A surface that mixes greasy side chains with charges and exposed backbone sets a binder a double problem: it must cover the nonpolar parts without stranding polar groups that were well served by water. The site considered here, on Ribonuclease BN from Metallosphaera tengchongensis, is such a surface. A helix presents phenylalanine and methionine beside serine and threonine, and the neighboring loops add leucines, asparagines and basic residues. The binder is a nanobody, numbered sequentially along its chain, as is the target. Nothing here is measured by experiment; all structures and binding effects are computational predictions.

Target sequence: MLNFDNMIWNKLVVYLDLRMKGKKVSFLNLGSSLGISDKSNKLNAIVFTISENENIDLNKVIEVLSFAKTMRIEALMAIVDKYGDITYYNLEEISLHK

Starting nanobody: QVQLQESGGGLVQAGGSLRLSCAASGRTFSIYIMGWFRQAPGKEREFVAAIVWEYGLTNYADSVKGRFTISRDNAKNTVYLQMNSLKPEDTAVYYCAAKTFSSLSSGYDYWGQGTQVTVSS

Predicted structure:
Amino acid sequence: MLNFDNMIWNKLVVYLDLRMKGKKVSFLNLGSSLGISDKSNKLNAIVFTISENENIDLNKVIEVLSFAKTMRIEALMAIVDKYGDITYYNLEEISLHK
Amino acid sequence: QVQLQESGGGLVQAGGSLRLSCAASGRTFSIYIMGWFRQAPGKEREFVAAIVWEYGLTNYADSVKGRFTISRDNAKNTVYLQMNSLKPEDTAVYYCAAKTFSSLSSGYDYWGQGTQVTVSS
């Protein structure tokens, strides 16, 4: 019943959803982030995972965006509710949309 | 705090291959991403390839995908660029670059001096 259980849950739920959609997924050491890659290890996107009621840590968002720009890849946010339902957003488009 | 030294450039015939190396020294534990860029005379510097240091995950510019391969040897603190099927338009000065964990910018923090690659027809 630790705070780390939510981060592990978010990562696992998003990991499984992406794997069910046929994506190759890596755990990254950028907090609650996952990498989407192809079989040649080409990185296509970084996904920042967060619970629907969790306050967004702006410093972590900036780190993810910096990483994505440096690698020339897309940055996504995956919002996980308590039932495991996931909503995906383009992270840069969040500044323009809800 | 990080120094980068490129090597392996030279003159090569079209269709040939070359392997560039970039040796990192100094505070190499802080390196997060390594990249290769190139600049032809009168043109802007352009992205070629990048690698996430710890995980070996990569990305490439469309113009080199399938021909170039970036790799690393973490024990030697070195990144490589294997360039195959070279074309005259690959002629440029190639630069190695590093982004560290402490940087909040979207750019690269440290740059090498460059190594010339010339592809003759």

In the starting model, the binder's Y32 and I33 in CDR1, with A50 and V52 in CDR2, gather around the target's F67 and M71. Further along CDR2, Y55 meets target L28 and N29, L57 lies against target N41 and L43, and T58 pairs its backbone with theirs. Binder N59 hydrogen bonds to target K42 and to the backbone of M71 and R72. CDR3 runs along the helix, where its K99, S105, S106 and Y108 engage target S66, K69 and T70. Each mutant is made from, and compared with, the parent, meaning the best design up to that point.

The first mutant is I33V+V52I+Y55M. It is predicted to bind more weakly than the parent. Shortened to valine, binder position 33 in CDR1 still touches target T70 and M71 but no longer reaches F67. In CDR2, I52 keeps the valine's contacts with F67 and M71, while M55 stays against target L28 without the tyrosine's hydrogen bond to the N29 backbone. Either loss could matter, and the combination does not separate them.

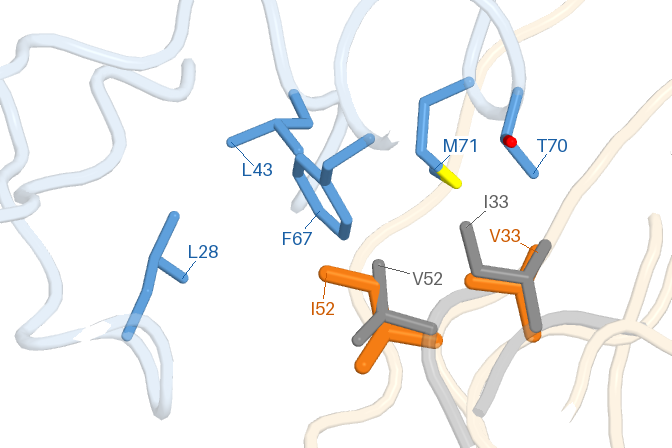
I33V and V52I near target F67, T70 and M71, with old side chains in gray, new ones in orange and target residues in blue. Each close-up shows one of several predicted models, with close polar atoms joined by dashes; the text counts only contacts that most of the models share.

The consequence of L57R is greatly weakened binding in the prediction. The parent's CDR2 leucine rests against target N41 and L43, whereas the arginine mutant cannot be placed reliably on the target. A long cation is plausibly a poor substitute beside a leucine, especially with the target's K42 nearby.

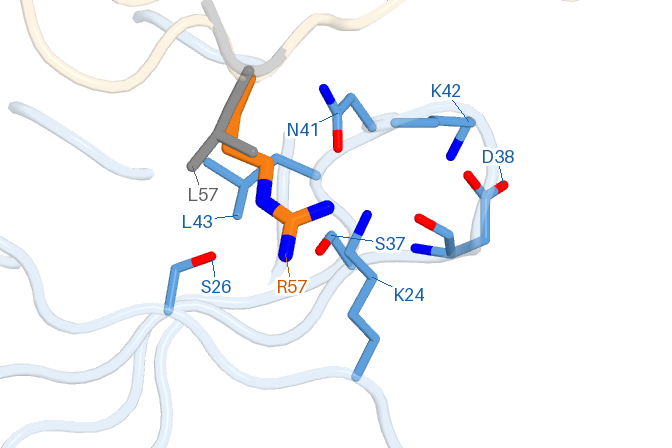
L57R laid onto the parent's pose, near target N41, K42 and L43.

L57Q+S106Q+G107Q is likely a large setback. The changes replace the same CDR2 leucine, a CDR3 serine that touches target K69 and bonds through its backbone to T70, and a glycine that grazes T70. No dependable binding geometry emerges. Losing the leucine may be enough to explain this, though the CDR3 glutamines could contribute.

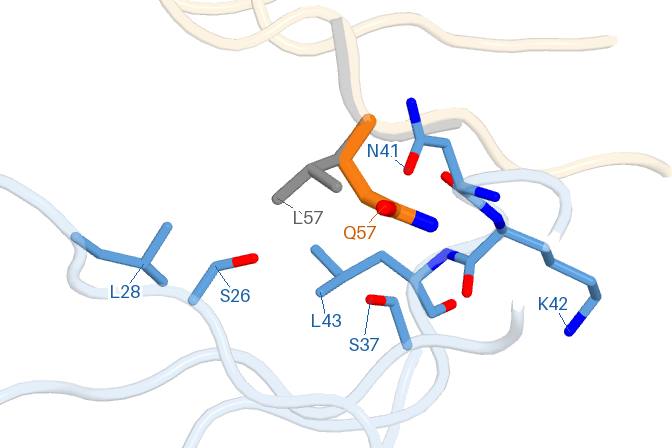
L57Q laid onto the parent's pose, near target N41, K42 and L43.

The mutant S103V is predicted to bind more weakly than the parent. This CDR3 serine only brushes target S66, yet with valine the binder's placement becomes uncertain. The contacts do not explain the result, although a β-branched residue might restrict the shape of the loop.

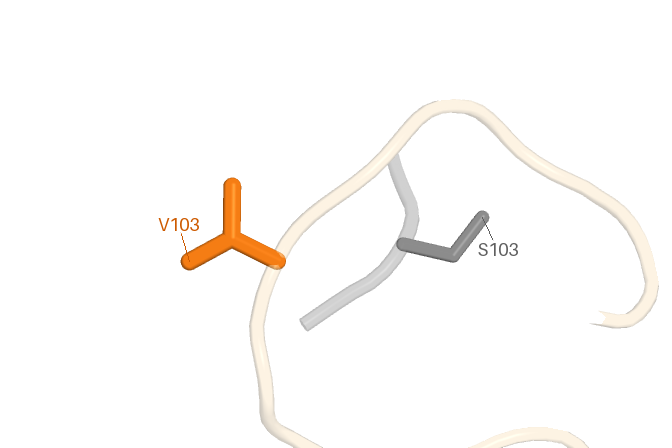
S103V, with no target residue close enough to be drawn.

With Y55E, predicted binding is strengthened, and this mutant becomes the parent. Like the tyrosine, the CDR2 glutamate lies against target L28 and hydrogen bonds to the backbone of N29, so an aromatic ring appears unnecessary. Its methylene groups can meet the leucine while its carboxylate can accept a bond from a backbone NH. In CDR3, L104 also gains contact with target E63, and the source of the improvement may not be purely local.

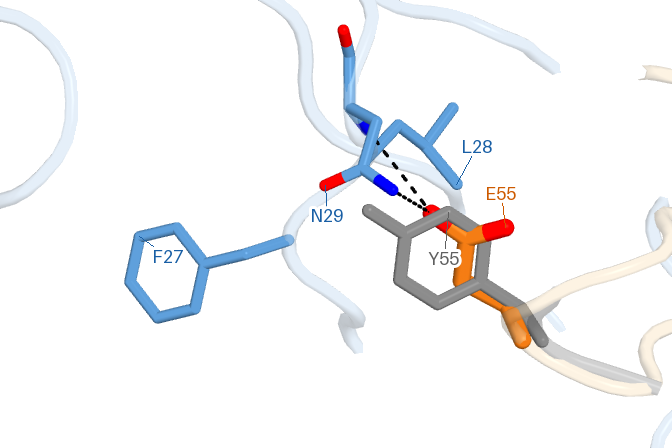
Y55E beside target F27, L28 and N29.

Y108S is likely a severe setback. The parent's CDR3 tyrosine covers target T70 and hydrogen bonds to its backbone; with serine, the model finds no convincing complex. Serine retains a hydroxyl but presumably offers neither the reach nor the surface of the ring.

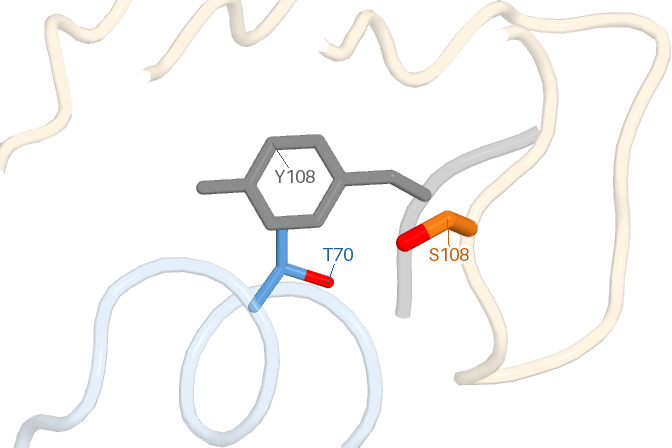
Y108S laid onto the parent's pose, with target T70.

The mutant S106T is predicted to bind about as strongly as the parent and is not retained. Serine and threonine at this CDR3 position both lie against target K69, and the added methyl group finds no new partner.

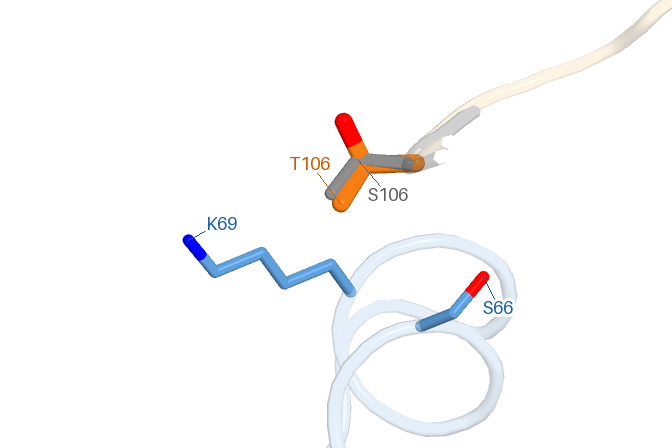
S106T near target S66 and K69.

The computed consequence of S106D is stronger binding, and the change joins Y55E in the parent. The aspartate touches target K69 just as the serine does. No salt bridge appears in this model, but a negative charge beside a lysine is a reasonable explanation for a gain that neutral threonine does not deliver.

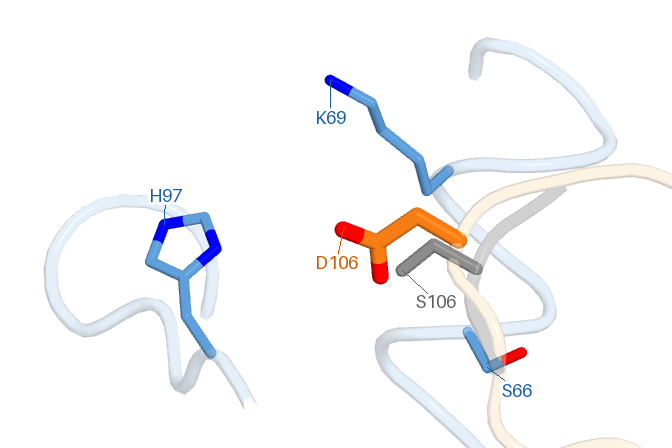
S106D near target S66, K69 and H97.

G56Y+D106N+Y108S is likely a major setback. It enlarges a CDR2 glycine that skims target N41, neutralizes the aspartate beside target K69 and removes the ring from target T70. The resulting complex is too uncertain to interpret. Y108S alone has a similarly large effect, so little can be concluded about the other changes.

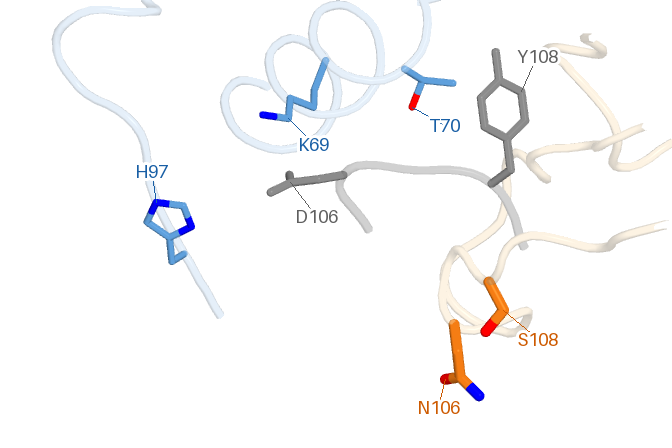
D106N and Y108S laid onto the parent's pose, near target K69, T70 and H97.

The mutant I51D+L104R+D106N is expected to bind more weakly than the parent. In CDR2, D51 gives up the isoleucine's slight contact with target M71. In CDR3, R104 keeps the leucine's contact with target I62, leaves E63 and hydrogen bonds to the target's N59, while N106 stays against target K69 and adds a backbone bond to T70. Other CDR3 contacts form too, but binder E55 loses its hold on target L28 and N29. New hydrogen bonds evidently need not add up to a better interface, though no single change can be blamed.

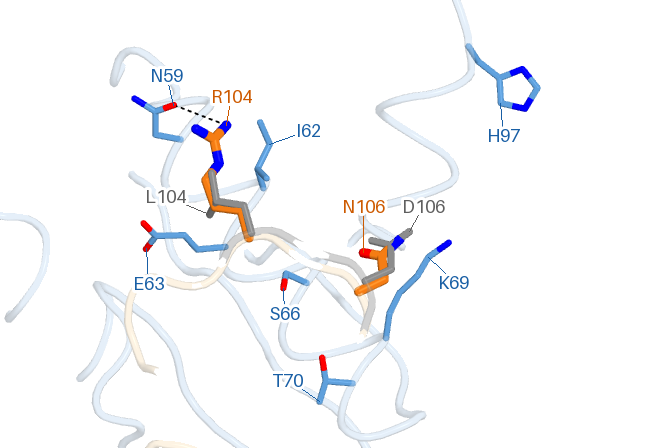
L104R and D106N near target N59, I62, E63, K69 and T70.

Y108N leaves predicted binding far weaker. The asparagine makes no lasting contact with the target, where the tyrosine both covers T70 and bonds to it, and the nanobody settles into a different pose. As with serine, a small polar group seems unable to stand in for the ring.

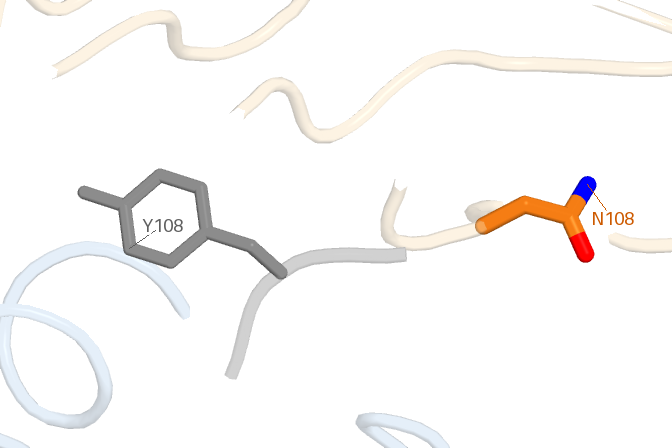
Y108N with the parent laid onto the mutant's pose and no target residue close enough to be drawn.

Y108F is likely a wash, and the parent keeps its tyrosine. Phenylalanine still covers target T70 but cannot hydrogen bond to its backbone, and binder K99 picks up a bond to that threonine. Set beside the serine and asparagine mutants, this suggests that the ring does the important work and the hydroxyl is dispensable.

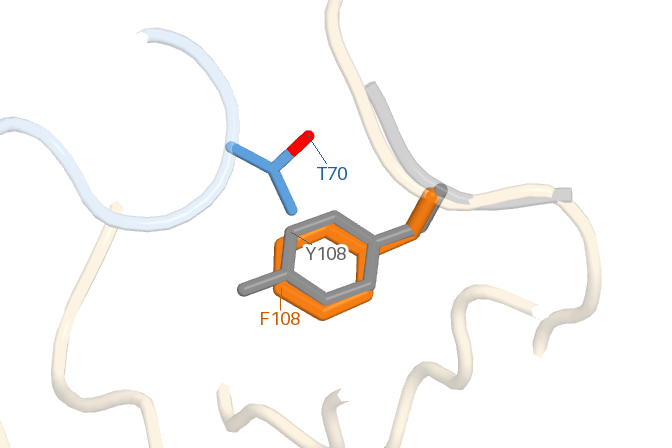
Y108F beside target T70.

The mutant L57T is predicted to bind far more weakly than the parent. Where leucine sits firmly against target N41 and L43, the shorter threonine only grazes L43 and M71. The losses spread: binder T58 drops its backbone bond to target N41, and binder E55 and Y32 lose their contacts with target L28 and L30, respectively. Together with the arginine and glutamine mutants, this points to a nonpolar side chain of leucine's size as a support for the surrounding interface.

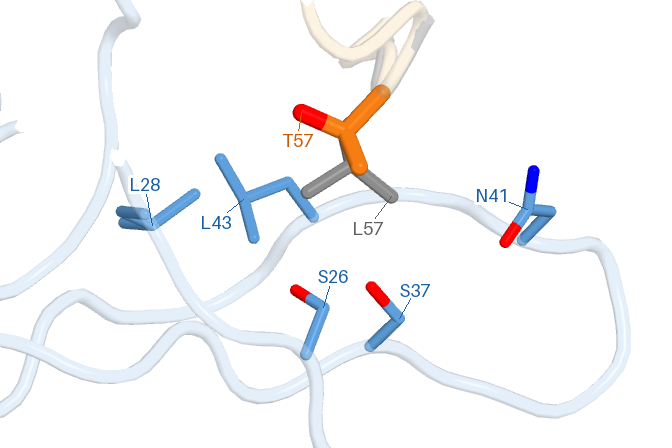
L57T near target L28, N41 and L43.

The predicted consequence of A50D is sharply weakened binding. The CDR2 aspartate keeps the alanine's contact with target M71 and even forms a salt bridge with R72. However, binder N59 loses its hydrogen bonds to target K42 and the R72 backbone, and binder Y108 loses its bond to T70, although K99 and D106 gain bonds there. The ion pair probably cannot repay the cost of fitting a larger, charged group against methionine.

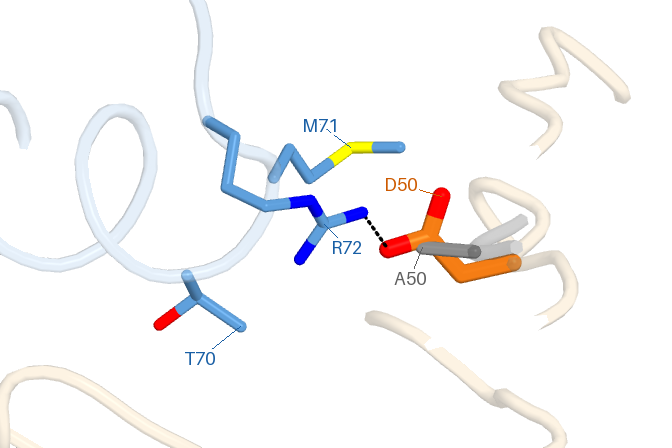
A50D near target T70, M71 and R72.

S105N is likely neutral and is not carried forward. This CDR3 position bonds to target S66 through its backbone, which asparagine can do as well as serine. Binder Y32 and F101 gain contacts with target N29 and binder N59 loses its bond to target K42, with no clear net effect.

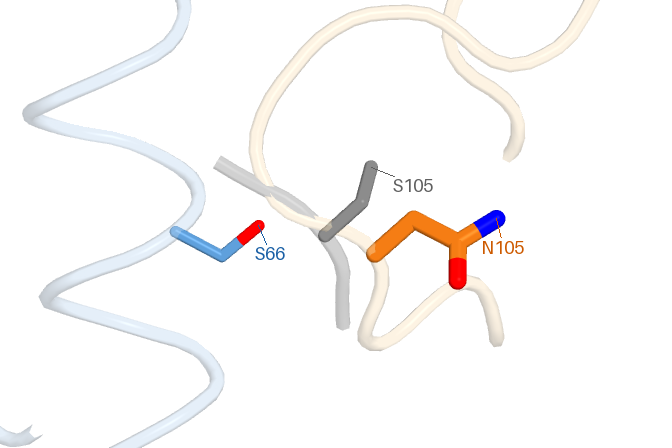
S105N beside target S66.

The mutant A50L is predicted to bind much more weakly than the parent. Leucine touches target M71, as alanine does, and is chemically well matched to it. Yet despite some new contacts nearby, binder V52 parts from target F67, and binder N59 again loses its bonds to target K42 and the R72 backbone. Since a charged and a nonpolar replacement disturb the same neighbor, size is the likely common cause.

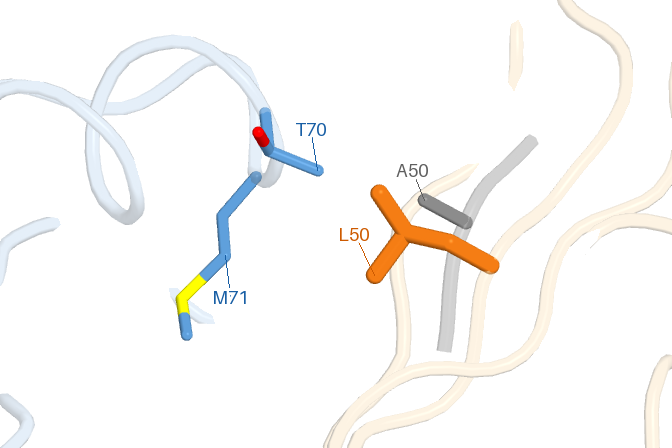
A50L near target T70 and M71.

With N59K in the binder, predicted binding is preserved, and the parent stays as it is. The CDR2 lysine gives up the asparagine's hydrogen bonds to target K42 and the M71 backbone, but keeps the bond to the R72 backbone and lays its chain along M71 and R72. Binder K99 and D106 also gain bonds to target T70. A differently shaped hydrogen bond donor can apparently serve here.

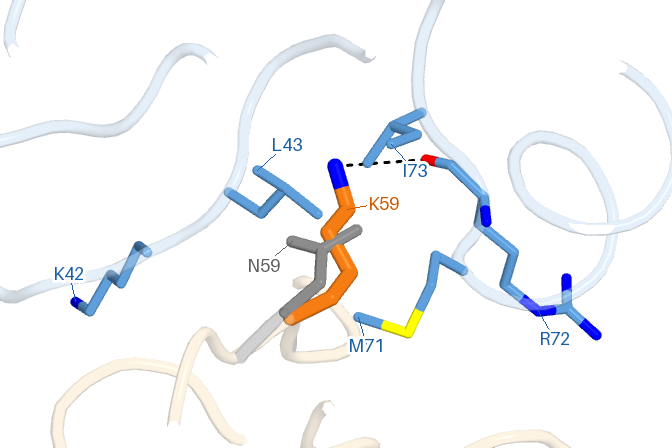
Binder N59K near target K42, M71 and R72.

N59I at the same binder position is likely a serious setback. The asparagine's bonds to target K42, M71 and R72 are beyond isoleucine's chemistry, and no reliable pose is found. Given that lysine is tolerated, the probable fault is a target backbone carbonyl left without a donor, though the branched shape may also fit poorly.

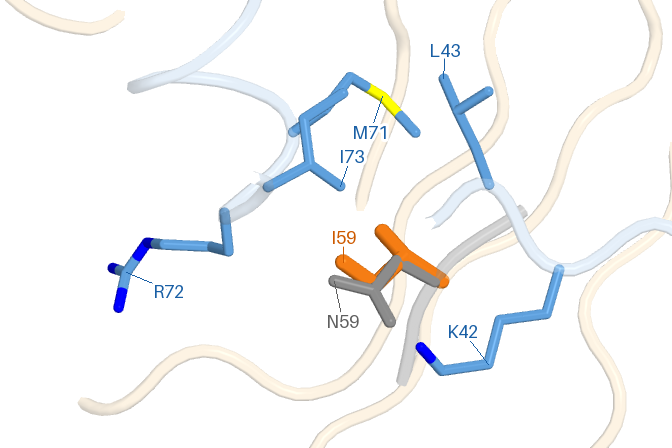
Binder N59I laid onto the parent's pose, near target K42, M71 and R72.

The mutant Y32L+T100L+S102R is predicted to bind more strongly than the parent and replaces it. In CDR1, L32 keeps the tyrosine's contact with target F67 and lets go of L30. In CDR3, position 100 has no persistent target contact before or after, while R102 just reaches target E63, which the serine does not. Binder F101 now meets target N29 and the backbone of binder S103 bonds to target S66, while binder N59 loses its bond to K42. A better seated CDR3, perhaps helped by attraction between arginine and glutamate, could account for the gain, but none of the changes is tested alone.

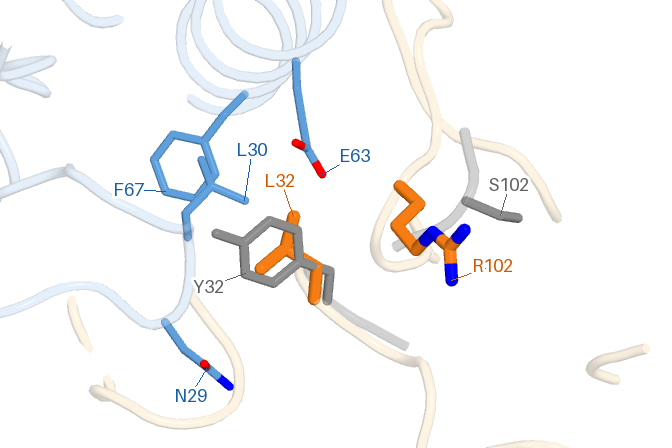
Y32L and S102R near target N29, L30, E63 and F67.

This last mutant is the best design overall. It carries Y32L+Y55E+T100L+S102R+S106D and is predicted to bind far more strongly than the starting nanobody. In its confidently modelled interface, binder D106 forms a salt bridge with target K69, although it also lies near the like charge of target E93.

Final nanobody: QVQLQESGGGLVQAGGSLRLSCAASGRTFSILIMGWFRQAPGKEREFVAAIVWEEGLTNYADSVKGRFTISRDNAKNTVYLQMNSLKPEDTAVYYCAAKLFRSLSDGYDYWGQGTQVTVSS

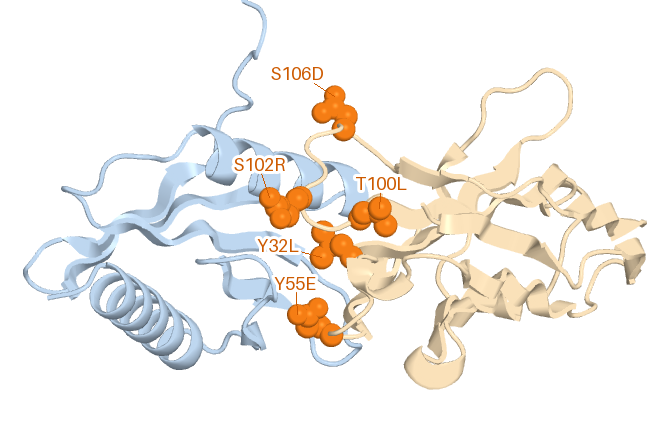
The whole final complex, with the target in pale blue, the binder in pale orange and side chains that differ from the start as orange spheres.

For this target, the predictions favor a closely fitted nonpolar center over F67, T70 and M71, supplied by binder L32, I33, A50 and V52, with position 50 kept small. On one side, they favor leucine at binder position 57 against target N41 and L43, next to the backbone pairing of T58, and a hydrogen bond donor such as asparagine or lysine at binder position 59 for the backbone of target R72. On the other, they favor an aromatic ring at binder position 108 over target T70, with K99 and the CDR3 backbone bonding along the helix at S66 and T70.

The individual changes that improve predicted binding are both acidic: glutamate at binder position 55, by target L28 and the N29 backbone, and aspartate at 106, by target K69. The predictions argue against extra bulk at binder position 50, even when it brings a salt bridge, and against polar or charged replacements at 57, isoleucine at 59, valine at 103 and small polar residues at 108. Complementary charge appears useful at this site only where it leaves the fit of the center undisturbed.